The target is the transcription modulator YdgT from Pantoea.

Target sequence: MTAHDYLLKFRKVNNSDSLEKLFDHLNYSLTNDIEIINMYRAADHRRAELVSGGRLYDLGCVPKTVWRYVV

Starting nanobody, numbered sequentially along the chain: EVQLLESGGGEVQPGGSLRLSCAASGFTFSIAIMSWYRQAPGKQREWVSTIINTGIAIYAESVKGRFTISRDNAKNTLYLQMSSLRAEDTAVYYCAAGKRFAYFDPSDGGGNFDYWGQGTLVTVKP

Predicted structure:
């Protein structure tokens, strides 16, 4: 699965609590190194979307100023 | 204060090997995403390799099988072992560090990496 594929999975949830539960499940279950990296990239991207009031960004297009608010 | 200091560049014959080092200070190295980038004269900076805190590494297609990225968290040092060097590998090589995986984008010549070194020149003779 690509980073975009994981982002679509994370976009099915709309709050940080549900996002982190899904992240923890995937982090526990995935074993392929490339898929783990893709999942991590998508999770951070979705964290940035949620702190932006749920605004959707294309991968790689999150403004640098948004990253200050991602914990 | 964050510093990234590259070393190990130089001249080498085609087919030769070099090991680059990046000494890091001023941040928690062991949790950082570390990358190598390179820039040939007159070209855009391009991604070479990334290693995350768990040791998982990925490579640009052009260097797979020839380059190996590694890190020594006890020494706060990132490495790039380059083998089977070719003329197209001639570039200034940069060390980069970031806190978030979304800062890494292999299609972006610098991504959103927070910190950069000054670079070390690698020249592969024609």
């Amino acid at each position: 699965m690509t980073a975009h594929d994981y982002l679509l999975k994370f976009r099915k949830v709309n709050n940080s609590d549900s996002l982190e539960k899904l992240f923890d499940h995937l982090n526990y279950s995935l074993t392929n190194d490339i898929e783990i990296i893709n999942m991590y990239r998508a999770a951070d991207h979705r964290r940035a979307e949620l702190v932006s009031g749920g605004r959707l960004y294309d991968l790689g297009c999150v403004p640098k100023t948004v990253w200050r608010y991602v914990v | 204060e964050v510093q990234l200091l590259e070393s190990g560049g130089g001249e080498v014959q085609p087919g030769g090997s070099l090991r680059l080092s990046c000494a890091a200070s001023g941040f928690t190295f062991s949790i950082a995403i570390m990358s190598w980038y390179r820039q040939a004269p007159g070209k855009q900076r391009e991604w070479v390799s990334t290693i995350i805190n768990t040791g998982i590494a990925i490579y640009a297609e052009s260097v797979k099988g020839r380059f190996t990225i590694s890190r020594d968290n006890a020494k706060n040092t990132l490495y790039l072992q380059m083998s089977s060097l070719r003329a197209e590998d001639t570039a200034v090589y940069y060390c980069a560090a970031g806190k978030r995986f979304a800062y890494f984008d292999p299609s972006d010549g610098g991504g959103n990496f927070d910190y950069w070194g000054q670079g070390t020149l690698v020249t592969v003779k024609p």

All structures here are computer models, and the effects on binding are predicted from them rather than measured.

## Variant 1: Ile56, Phe101 and Phe113

Carrying I56A+F101P+F113M, the nanobody is predicted to bind better than the starting design and becomes the parent for further changes. In CDR2, Ala56 meets target Asp33, Ile36 and Ile37 as isoleucine did, while binder Ala57 gains a backbone hydrogen bond to Asp33 and binder Ile58 reaches target Ile34. The smaller residue may let the loop settle closer.

In CDR3, Pro101 lies against target Tyr40 and Asp44, giving up phenylalanine's contact with Arg41. Proline has no amide hydrogen to donate, and the backbone bond to Asp44 now comes from binder Ala102. Position 113 makes no consistent contact before or after.

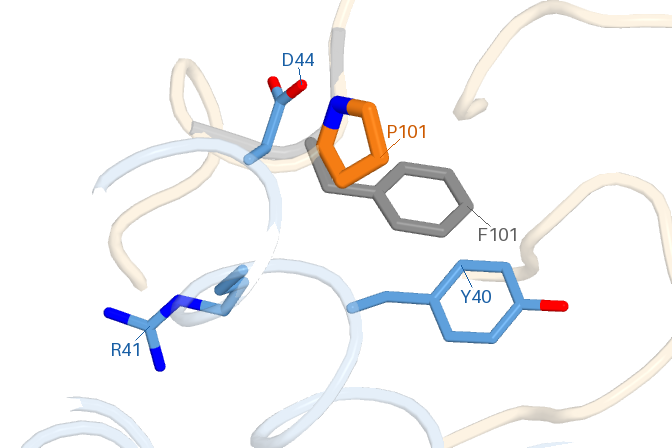
F101P is shown with the old side chain gray, the new one orange, and target Tyr40, Arg41 and Asp44 blue. Each close-up shows one of several predicted models, with close polar atoms joined by dashes; the discussion ignores those that don't recur across predictions.

## Variant 2: Pro101 and Ala102

Taken together, P101R+A102K appears to disfavor modelled binding strongly. The parent's compact Pro101 and Ala102 fit against target Tyr40, Asp44 and Trp67, whereas the variant cannot be placed reliably. Two long, positive side chains probably overcrowd this site, despite the nearby acid.

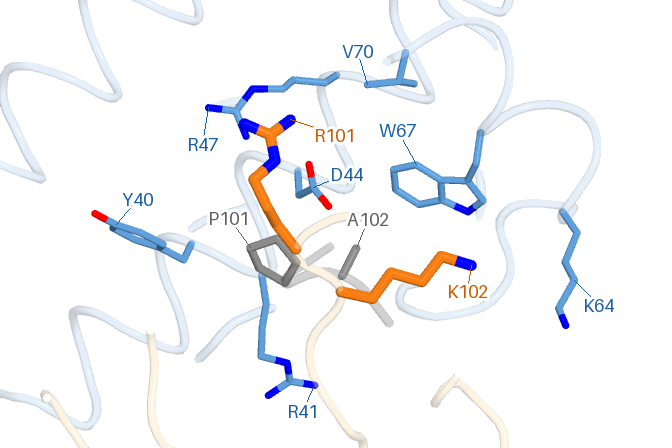
P101R+A102K is laid onto the parent's pose near target Tyr40, Asp44 and Trp67.

## Variant 3: Ala57 and Tyr103

A57H+Y103L is expected to raise affinity, and both changes are carried forward. His57 keeps the backbone bond to target Asp33, and Leu103 replaces tyrosine against target Trp67. The gains lie elsewhere: binder Thr54 meets target Tyr40, binder Ala102 meets target His45, and binder Asp105 forms a salt bridge with target Arg41. The loops may have reseated, through either change or both.

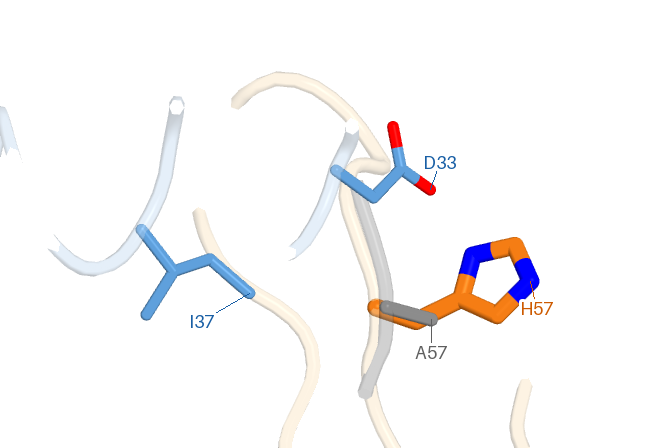
A57H appears beside target Asp33 and Ile37.

## Variant 4: Ala56, Arg100 and Phe104

The prediction is that A56R+R100K+F104W greatly weakens binding, leaving no dependable structure. In the parent, Arg100 pairs with target Asp44 and rests on Trp67 and Val70, while Phe104 covers target Ile37 and Arg41. Lysine keeps the charge but not arginine's flat guanidinium group, and the other changes add bulk where room may be scarce.

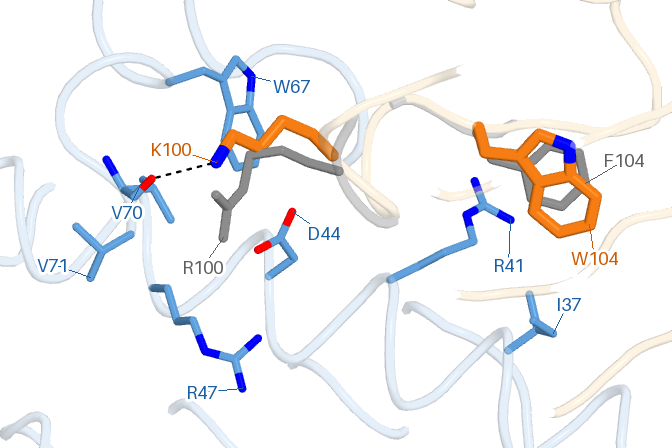
R100K+F104W is drawn with target Ile37, Arg41, Asp44 and Trp67.

## Variant 5: His57 and Pro101

With H57T+P101F, predicted binding is essentially unchanged, and the parent stays. Thr57 preserves the bond to target Asp33, which uses only the binder's backbone. Phe101 contacts target Tyr40 and Asp44 and regains its backbone bond to the latter. Binder Arg100 loses its packing against Asp44 but also escapes the like charge of target Arg47, so gains and losses may cancel.

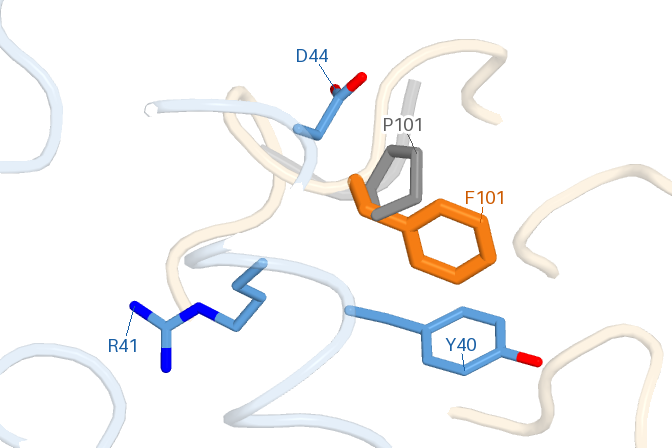
P101F is shown with target Tyr40, Arg41 and Asp44.

## Variant 6: Ala102 and Pro106

As a pair, A102L+P106Q is computed to disfavor binding heavily, with no trustworthy placement. Ala102 nestles among target Asp44, His45 and Trp67, whereas Pro106 only grazes target Arg41. Leucine may be too large for that niche, although losing proline could also loosen the loop.

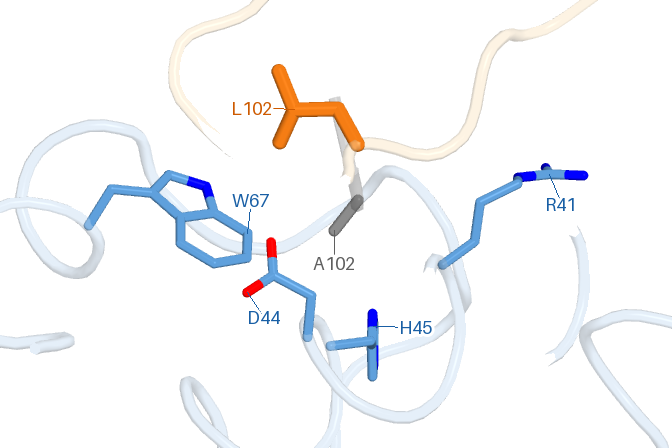
A102L is overlaid on the parent's pose beside target Asp44, His45 and Trp67.

## Variant 7: Arg100 and Leu103

R100Y+L103Y is expected to lower affinity sharply, and its contacts cannot be assigned. Tyr103 sits against target Trp67 in earlier designs, so suspicion falls more on Tyr100, which cannot form the salt bridge to target Asp44.

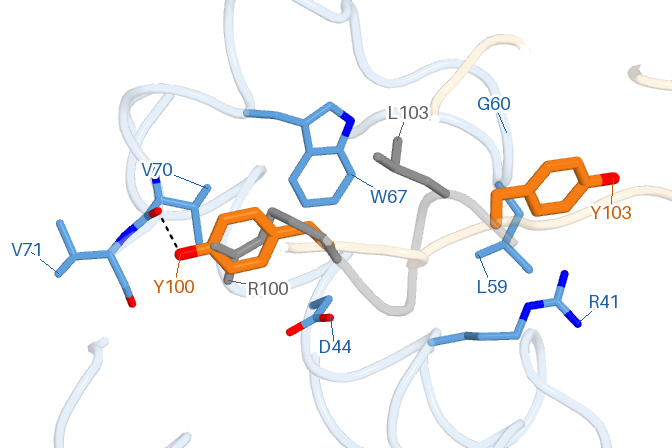
R100Y+L103Y appears with target Asp44, Trp67 and Val70.

## Variant 8: Ala56 and His57

The models suggest that A56I+H57T weakens binding. Ile56 touches the same target residues as alanine, but Thr57 loses the backbone bond to target Asp33, and binder Thr54 leaves target Tyr40. Since threonine keeps that bond in variant 5, the branched isoleucine plausibly props CDR2 away.

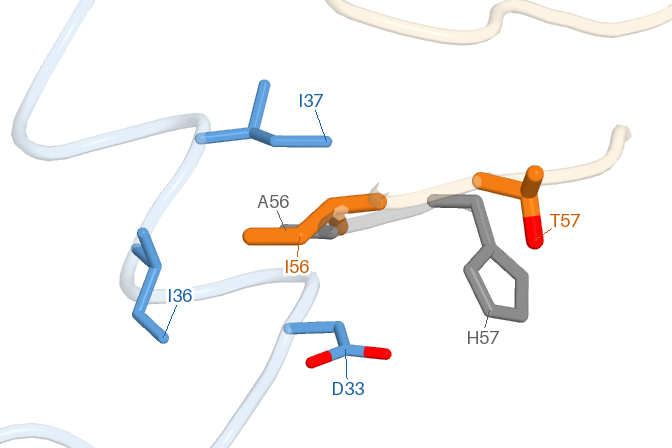
A56I+H57T is drawn beside target Asp33, Ile36 and Ile37.

## Variant 9: Asp105 and Pro106

Carrying D105R+P106G, the binder is predicted to be severely impaired and finds no settled orientation. Arg105 would bring a like charge to target Arg41, where aspartate makes a salt bridge. Glycine at 106 may also make CDR3 costlier to order.

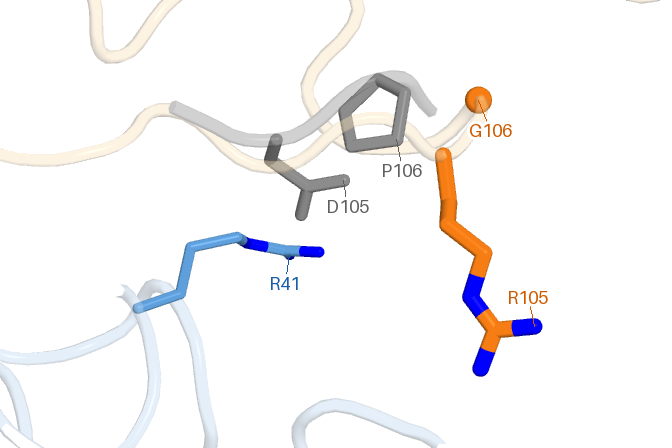
D105R+P106G is laid onto the parent's pose next to target Arg41.

## Variant 10: Ala56, Arg100 and Ala102

In combination, A56R+R100W+A102R appears highly unfavorable for computed binding. No reliable interface emerges, but each change offers a possible cause: arginines replace two closely fitted alanines, and tryptophan removes the charge facing target Asp44.

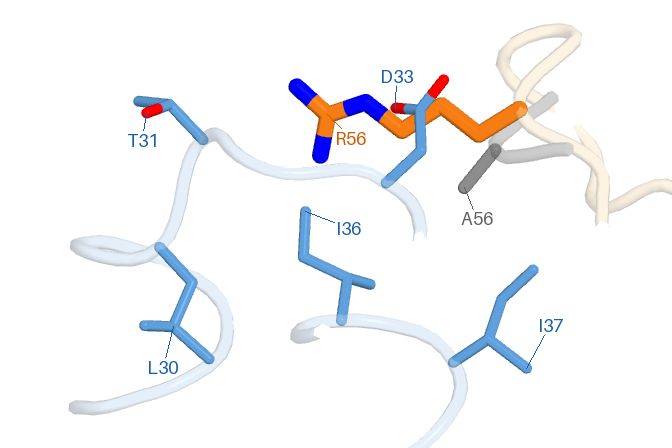
A56R is shown near target Asp33, Ile36 and Ile37.

## Variant 11: Ala56 and Arg100

A56L+R100N is expected to reduce affinity greatly, and the bound geometry is uncertain. Asparagine is neutral and probably too short to span target Asp44, Trp67 and Val70 as arginine does. Leucine may additionally crowd target Ile36 and Ile37.

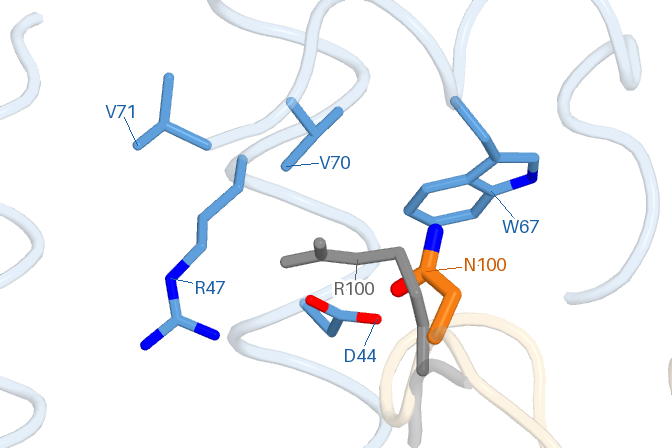
R100N is superimposed on the parent's pose with target Asp44, Trp67 and Val70.

## Variant 12: Ala56 and Arg100

The prediction for A56I+R100H is weaker binding. His100 still contacts target Trp67 and Val70 and hydrogen-bonds to the Trp67 backbone, but the Asp44 salt bridge is gone. Although binder Ile58 now reaches target Asp33, CDR2 loses the same Asp33 bond and Tyr40 contact as in variant 8, again suggesting that Ile56 displaces it.

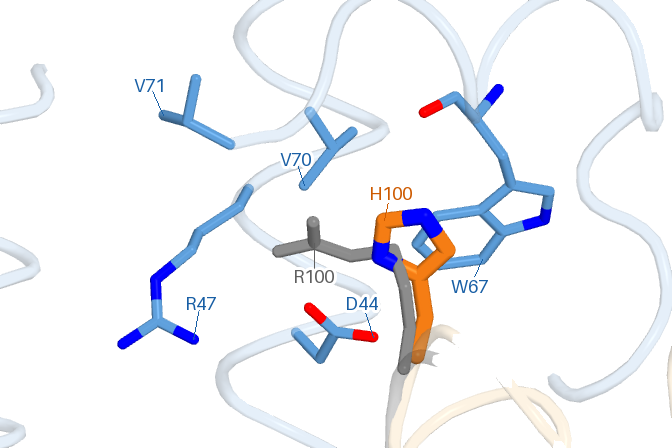
R100H appears beside target Asp44, Trp67 and Val70.

## Variant 13: Asn53

Carrying N53M, the binder improves in predicted binding and becomes the parent. This CDR2 asparagine only brushes target Tyr40, whereas methionine lies against it. The gain belongs to this change alone, probably because a longer, flexible, nonpolar side chain suits the aromatic ring.

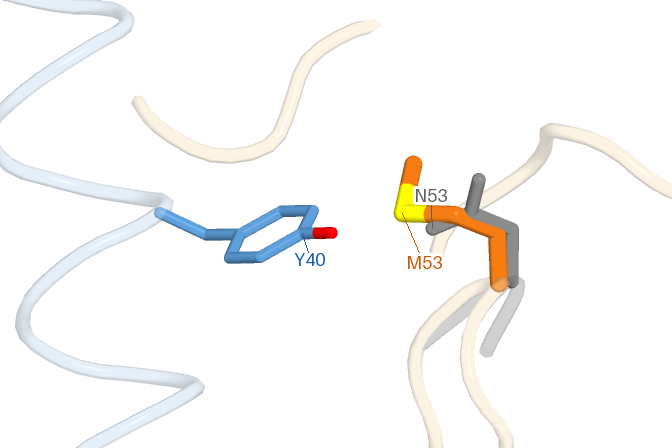
N53M is drawn with target Tyr40.

## Variant 14: Ile58 and Gly111

Taken together, I58A+G111K appears to favor modelled binding, and both changes are kept. Ala58 largely gives up isoleucine's contacts with target Ile34 and Ile37. In CDR3, Lys111 skims target Gly60, where glycine skimmed Lys64. Binder Arg100 gains a hydrogen bond to the backbone of target Val71, but contacts at the changed positions do not explain the improvement.

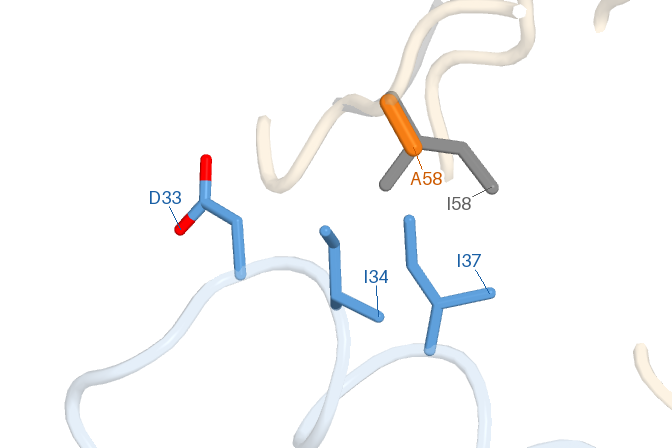
I58A is shown beside target Asp33, Ile34 and Ile37.

## Variant 15: Arg100 and Phe104

R100L+F104H is expected to lower affinity steeply, with no credible arrangement of the complex. Leucine's side chain can form neither the salt bridge to target Asp44 nor the bond to Val71. Histidine, more polar than phenylalanine, is probably a poorer partner for target Ile37.

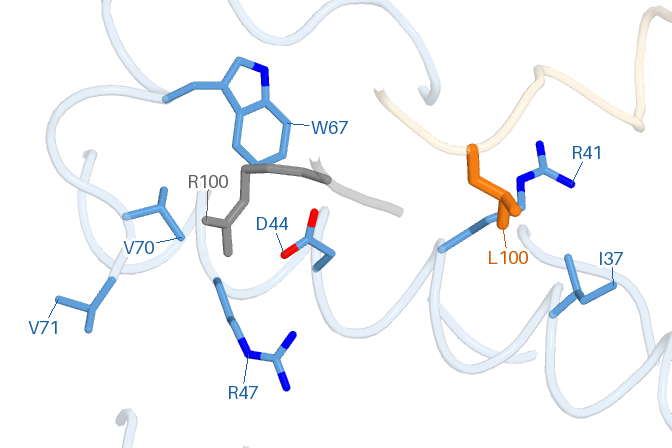
R100L is overlaid on the parent's pose near target Asp44, Trp67 and Val71.

## Variant 16: Thr54 and Ala102

The models indicate that T54V+A102G weakens binding. Val54 maintains contact with target Tyr40. Gly102 keeps the backbone bond to target Asp44 but loses alanine's packing against Asp44, His45 and Trp67, and binder Asn112 loses its bond to the backbone of target Gly60. The missing methyl group is the likelier cause, though it is not tested alone.

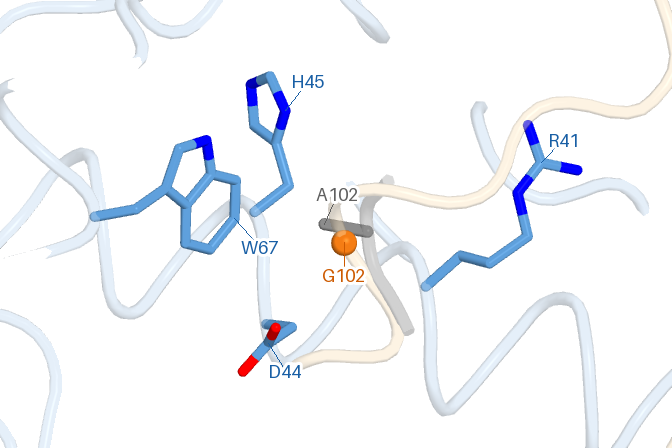
A102G appears among target Asp44, His45 and Trp67.

## Variant 17: Thr54, Arg100 and Pro101

With T54D+R100H+P101F, predicted binding falls far below the parent's, and the interface is undefined. His100 and Phe101 each allow a defined complex in earlier variants. The cause may therefore be a charge placed against target Tyr40, compounded by loss of the salt bridge to target Asp44.

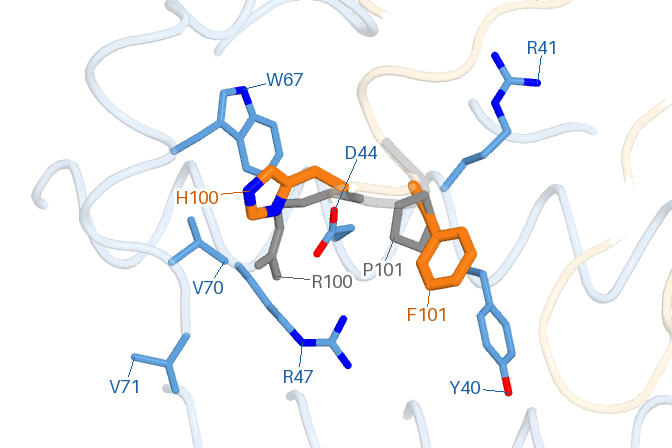
R100H+P101F is drawn with target Tyr40, Asp44 and Trp67.

## Variant 18: Thr54, Gly55 and Pro101

As a set, T54R+G55R+P101V is computed to disfavor binding strongly, and no clear binding mode remains. Thr54 and Pro101 both touch target Tyr40, while Gly55 lies at the fringe of target Asp33. Adjacent arginines may distort CDR2, and branched valine may fit less well than proline or phenylalanine.

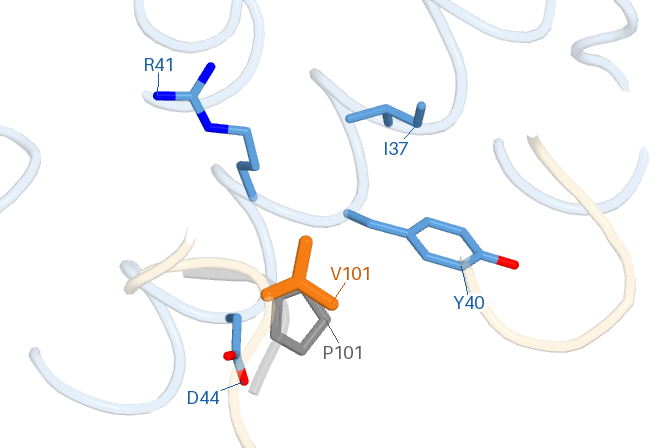
P101V is shown near target Tyr40, Arg41 and Asp44.

## The resulting design

The best design is variant 14, which carries N53M+I56A+A57H+I58A+F101P+Y103L+G111K+F113M. It is predicted to bind far better than the starting nanobody, through a confidently modelled interface.

Final sequence: EVQLLESGGGEVQPGGSLRLSCAASGFTFSIAIMSWYRQAPGKQREWVSTIIMTGAHAYAESVKGRFTISRDNAKNTLYLQMSSLRAEDTAVYYCAAGKRPALFDPSDGGKNMDYWGQGTLVTVKP

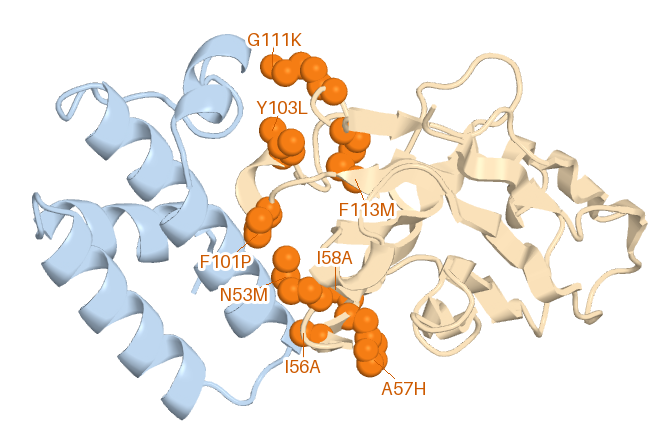
The final complex shows the target in pale blue and the binder in pale orange, with side chains that differ from the start as orange spheres.

The predictions favor a CDR3 with two complementary charges, Arg100 for target Asp44 and Asp105 for target Arg41. Between them, position 101 accepts proline or phenylalanine against target Tyr40, and alanine suits 102, where both larger residues and glycine occur only in poorer variants. Leu103 and Phe104 provide nonpolar cover for target Trp67 and Ile37, respectively.

In CDR2, the predictions favor Ile52, Met53 and Thr54 around target Tyr40, and a small residue at 56 that appears to let the backbone of 57 reach target Asp33. Although most changes are assessed only in combination, the models argue against bulk at binder positions 56 and 102, charge at 54, and replacement of Arg100 or Asp105.